Biochemist: The target is a CinA C-terminal domain-containing protein from Actinomycetes, possibly just one domain of it. Its sequence is: MADLAHGRLVDAGRTVAVAESLTGGLVSVVLTAAPGTNATFRGGLVVYATDLKHTAAGVPQADIERHGPVHPVVAERLAAGVRERLSADYGIGVTGVAGPGEQARHPVGEVFVSIGSEAGTSVTRHQFEGSRDDIRLAAAIAALSDLVRALDTSPTTST

The starting design is a 91-residue minibinder: QPLLDFDTMEPYKLSEQEAKVLAEITAKMEGLNEVKPVSLKGMQIGYSKDEKKYRVYIEYSNGTEIYLSLTPKKFKKFIEAVKKLVKEKNQ

Where does it sit on the target?

Structural biologist: Its third strand pairs with the target's backbone from A119 to R125. Around that strand, the target presents a patch formed by H71, P72, V73 and F112, the charged neighbours E76 and R77, and a helix bearing D146 and R149. All structures here are computed, and each effect on binding is judged from a model's assessment of the interface, not measured.

Biochemist: What does G63→Y do in the binder's third strand?

Structural biologist: G63 only grazes the target's R125. With tyrosine, predicted binding is about the same. The ring hardly engages R125 either, and a new hydrogen bond from binder K74 to the backbone of target A119 brings no evident benefit.

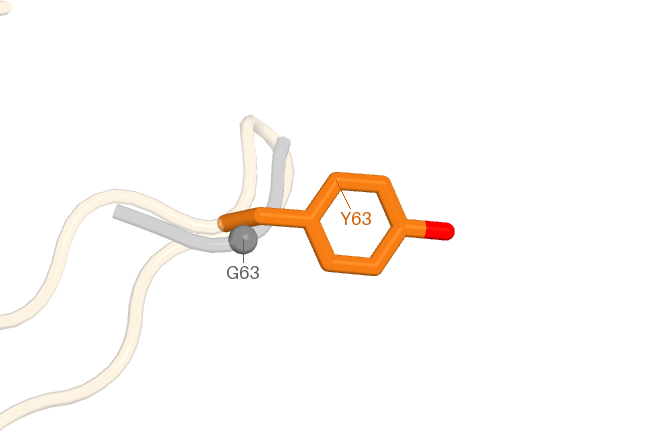
G63→Y, with the old residue in gray and the new in orange; target residues, blue in close-ups, are too distant to appear here. Each close-up shows one of several predicted models, with close polar atoms joined by dashes; the discussion ignores those that don't recur across predictions.

Biochemist: And R55→H, in the second strand?

Structural biologist: R55 forms a salt bridge with target E76, while lying near the like charge of R77. Computed binding goes down with histidine. This variant cannot be placed reliably on the target, but a shorter, mostly neutral side chain would probably fail to keep the bridge.

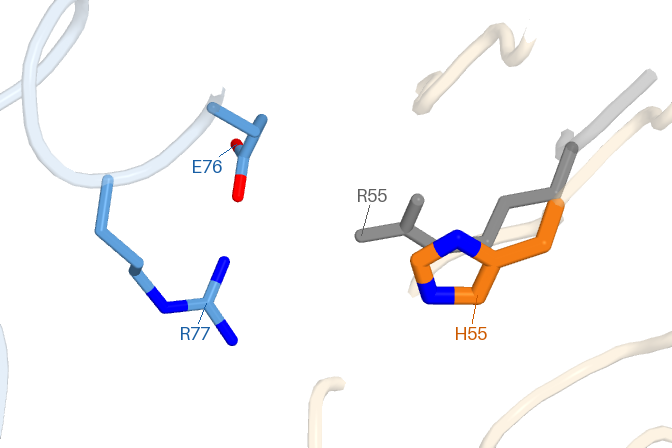
R55→H, with target residues E76 and R77.

Biochemist: What about L3→F, near the binder's N-terminus?

Structural biologist: L3 rests against the target's H71, P72 and F112, and its backbone hydrogen-bonds to H71. The predicted effect is neutral. F3 only brushes target V73 and E76, but new contacts may compensate: the binder's Q1 backbone and E30 hydrogen-bond to target H71 and S122, respectively, and binder Y67 leans on target V123.

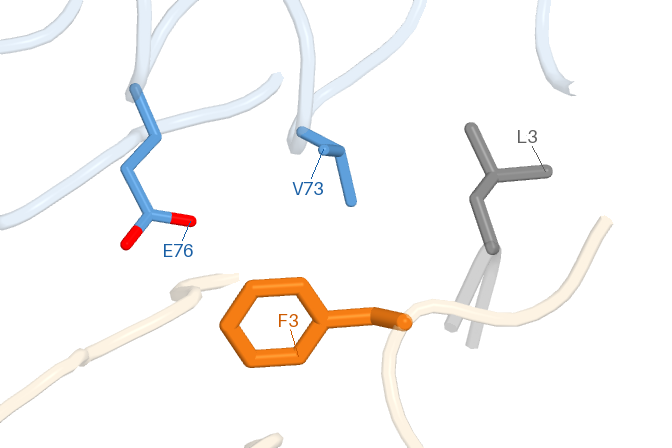
L3→F near target V73 and E76, with the old binder laid onto the new pose.

Biochemist: How does Y67→L fare, in the pairing strand?

Structural biologist: Y67 lies against target P72 and shares a backbone hydrogen bond with V123. Predicted binding is far weaker with leucine. No dependable bound arrangement emerges, so I can only infer that being hydrophobic is insufficient here, and that the ring's reach or flat shape matters.

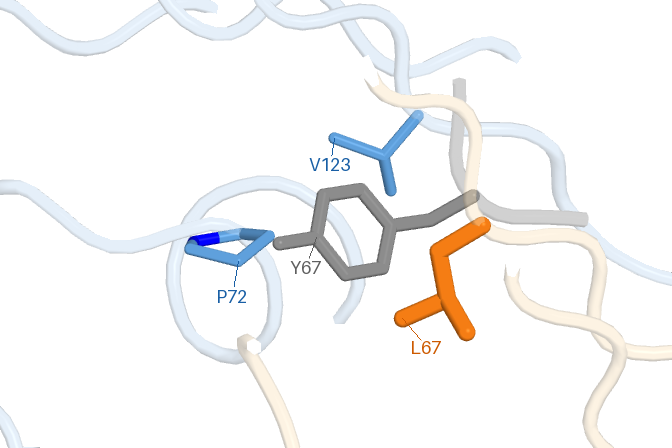
Y67→L, with target residues P72 and V123.

Biochemist: Back in the N-terminal loop, what happens with L3→P?

Structural biologist: This again removes the leucine that meets target H71, P72 and F112. Computed binding holds level. Proline makes no lasting target contact, while binder Y67 again settles against target V123. The leucine's contacts appear dispensable, or easily offset.

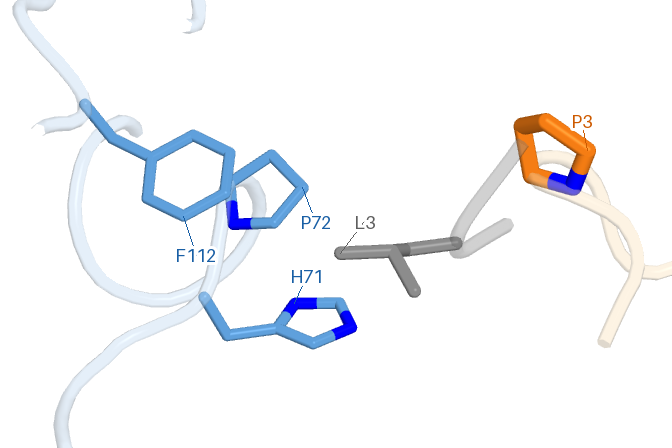
L3→P, with target residues H71, P72 and F112.

Biochemist: And I79→Q, in the binder's second helix?

Structural biologist: I79 has no persistent contact with the target, and predicted binding is essentially unchanged. Glutamine has none either, which probably explains why the interface tolerates a polar replacement.

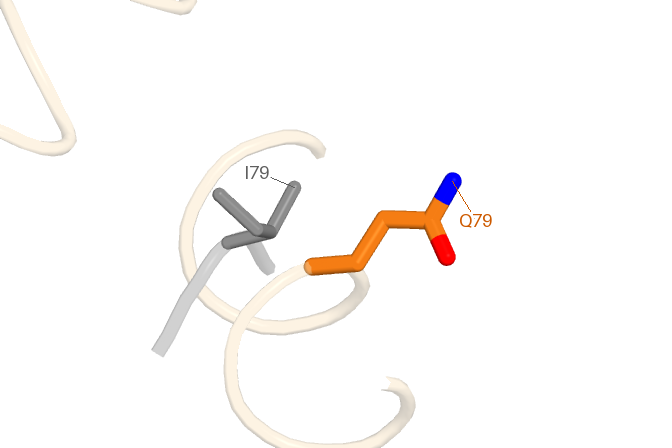
I79→Q, with no target residue near enough to be drawn.

Biochemist: What does Y67→T do?

Structural biologist: It replaces the tyrosine that sits on target P72 and pairs with the V123 backbone. The predicted effect is strongly negative, and the binder's placement becomes uncertain. Threonine generally suits strands, so this result, together with leucine's, suggests that the tyrosine side chain supplies something beyond backbone pairing.

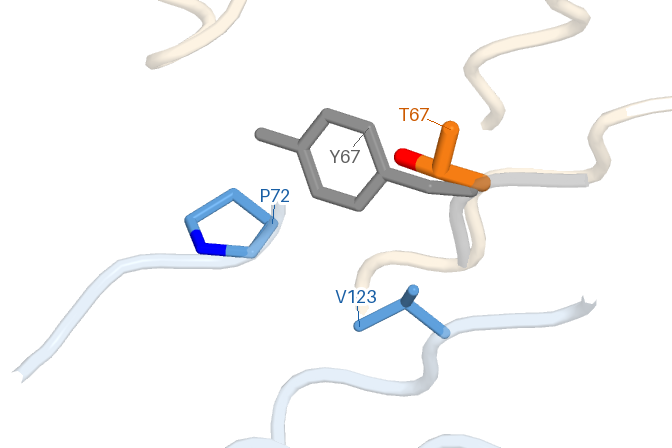
Y67→T, with target residues P72 and V123.

Biochemist: What about E30→H, in the first helix?

Structural biologist: E30 sits close to another negative charge, the target's D146, and its backbone hydrogen-bonds to R149. Computed binding goes up sharply, and this variant replaces the starting design as the running best. H30 makes only glancing contact with target S122, T124 and R149, so the gain probably comes from relieving charge repulsion more than from new packing.

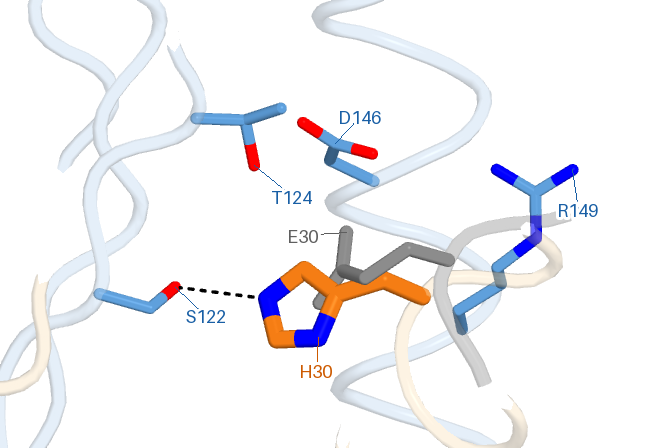
E30→H, with target residues S122, T124, D146 and R149.

Biochemist: With H30 carried forward, how does L3→Y compare?

Structural biologist: L3 still contacts target H71, P72 and F112. Predicted binding stays about where it is. Tyrosine rests on P72, and binder K53 is no longer near the like charge of target R77. With phenylalanine and proline also tolerated, position 3 looks permissive, and leucine stays.

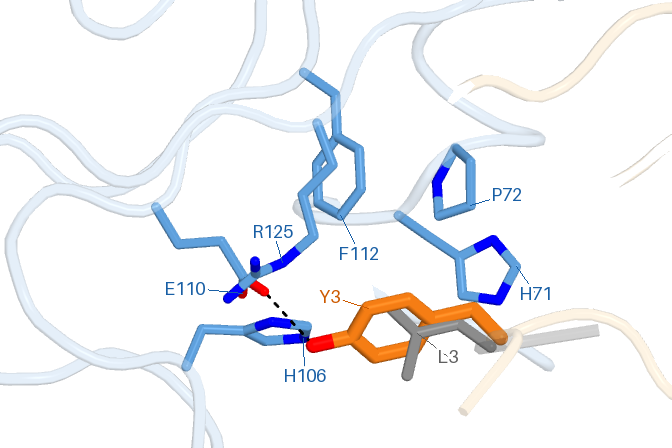
L3→Y, with target residues including H71, P72 and F112.

Biochemist: And R55→E?

Structural biologist: That reverses the charge of the arginine bridging to target E76. Predicted binding is much weaker. E55 finds no stable partner, the hydrogen bond from binder S69 to E76 disappears, and binder K53 is no longer close to target R77. Repulsion from E76 plausibly adds to the loss of the bridge, which would fit the milder penalty with histidine.

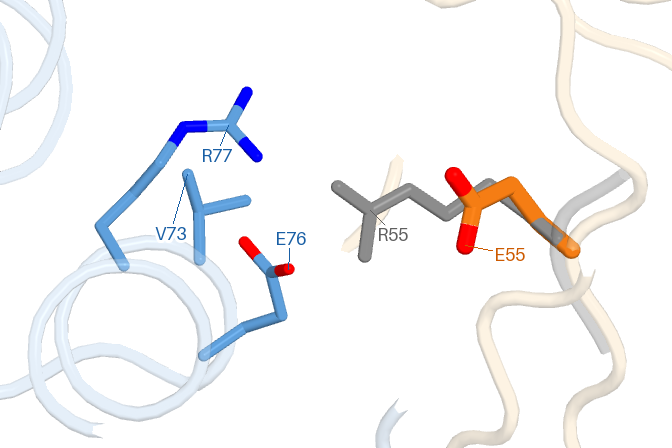
R55→E, with target residues V73, E76 and R77.

Biochemist: What happens with G31→E, in the loop after the first helix?

Structural biologist: G31 just skims the target's R149. Computed binding goes down steeply. E31 lies against R149 and forms a salt bridge with it, but binder E34 loses its own bridge to that arginine. The exchange alone does not explain so large a drop. Perhaps the loop needs glycine's flexibility, or this region tolerates extra negative charge poorly.

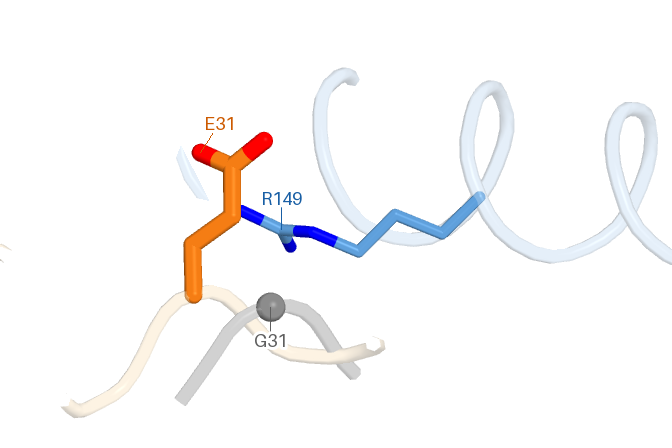
G31→E, with target residue R149.

Biochemist: How about K74→A, in the second helix?

Structural biologist: K74 leans on target A119. The predicted effect is positive, so A74 joins H30 in the running best. Alanine keeps that contact, and binder T71 regains a backbone hydrogen bond with A119 seen in the starting design, although binder E65 loses its salt bridge to target R125. A small side chain may let this end of the pairing strand settle more closely.

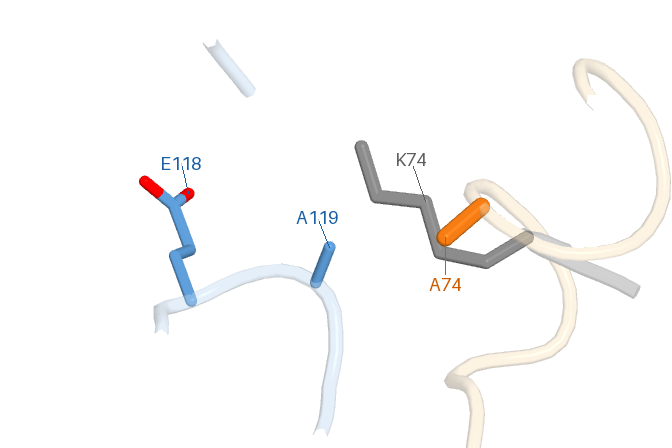
K74→A, with target residues E118 and A119.

Biochemist: On that background, what does L4→I do?

Structural biologist: L4, in the N-terminal loop, scarcely reaches target V73. Predicted binding is stronger with isoleucine, and the substitution enters the running best. I4 nestles against V73, and binder T71 comes to rest on target A119. Branching closer to the backbone may put hydrophobic bulk where the valine can meet it.

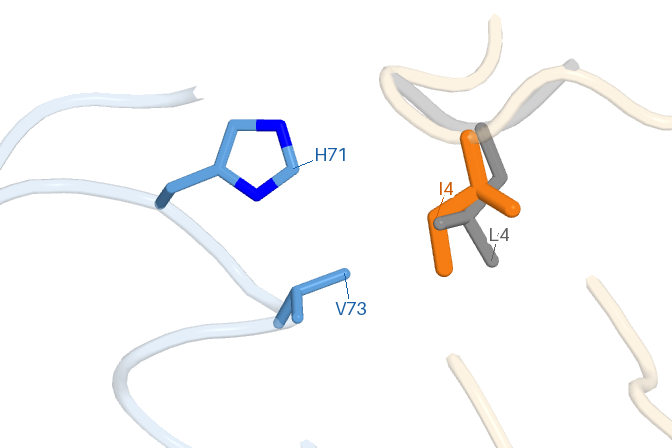
L4→I, with target residues H71 and V73.

Biochemist: And M29→E, in the first helix?

Structural biologist: In the running best, M29 lies against target T153. Computed binding hardly moves, so methionine stays. Glutamate makes the same contact, suggesting that either side chain can supply it. An acid is thus tolerated here, right beside position 30.

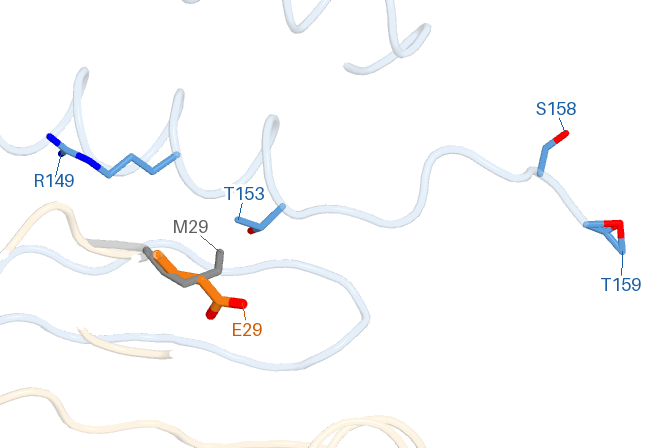
M29→E, with target residues R149, T153, S158 and T159.

Biochemist: What about F78→Q, in the second helix?

Structural biologist: F78 has only a marginal contact with T159, the last residue of the target chain. The predicted effect is neutral, and the substitution is not kept. Q78 has no consistent target partner, and binder T71 stops resting on target A119. Neither contact seems to contribute much by itself.

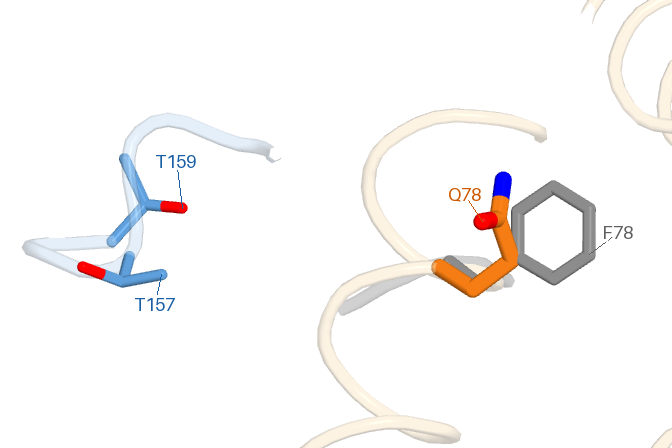
F78→Q, with target residues T157 and T159.

Biochemist: How does E65→D fare, in the pairing strand?

Structural biologist: E65 shares a backbone hydrogen bond with target R125, lies against it, and in the running best again forms a salt bridge with it. Predicted binding is comparable with aspartate, so E65 stays. D65 keeps the pairing and packing but loses the bridge, while the backbone of binder G63 gains a hydrogen bond to R125. The bridge may be minor, or the new bond may offset its loss.

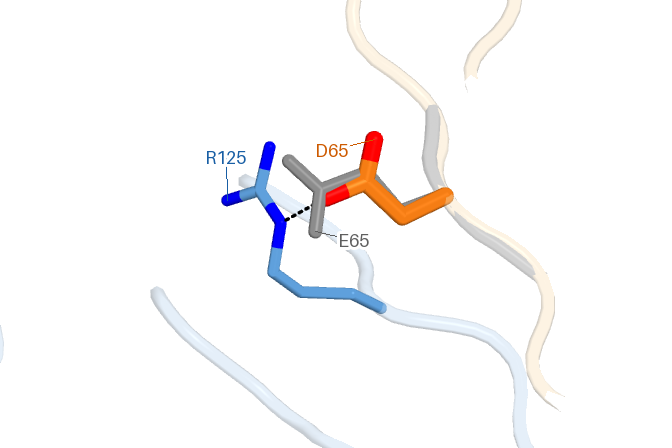
E65→D, with target residue R125.

Biochemist: And E34→D, in the loop following the first helix?

Structural biologist: E34 forms a salt bridge with target R149. Computed binding shows no real change, and the running best stands. Aspartate keeps the bridge, so either length of acid apparently reaches. Elsewhere, binder H30 gains a hydrogen bond to target S122, and binder T71 loses its packing against target A119.

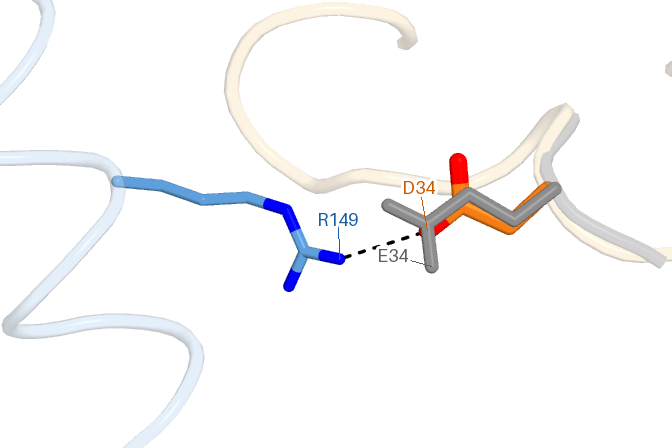
E34→D, with target residue R149.

Biochemist: Which design comes out best overall?

Structural biologist: The variant L4→I/E30→H/K74→A, which has a confidently modelled interface and far stronger predicted binding than the starting design. Its sequence is: QPLIDFDTMEPYKLSEQEAKVLAEITAKMHGLNEVKPVSLKGMQIGYSKDEKKYRVYIEYSNGTEIYLSLTPKAFKKFIEAVKKLVKEKNQ

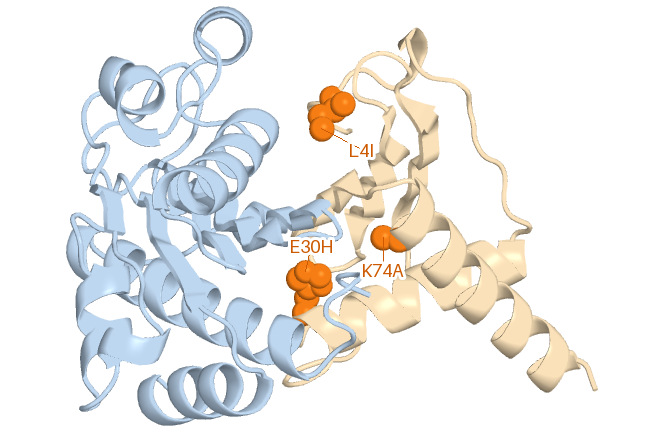
The whole final complex, with the target in pale blue, the binder in pale orange and the side chains of L4→I/E30→H/K74→A as orange spheres.

Biochemist: So what does this target want from a binder?

Structural biologist: The predictions favor a paired strand, with binder E65, Y67, S69 and T71 making backbone hydrogen bonds to target R125, V123, T121 and A119. Two binder side chains appear to carry much of the interface: tyrosine at 67, against target P72, and arginine at 55, bridging to target E76.

Around that core, they favor isoleucine at binder position 4 against target V73, a small alanine at 74 beside target A119, and a mostly neutral histidine at 30 in place of an acid near target D146. Either acid at binder position 34 can pair with target R149. Binder positions 3, 29, 63, 65, 78 and 79 tolerate the substitutions tried without a predicted gain.

The choices to avoid in the binder, by these predictions, are leucine or threonine at 67, histidine and especially glutamate at 55, and glutamate at 30 or in place of G31, even though that last substitution makes a salt bridge of its own.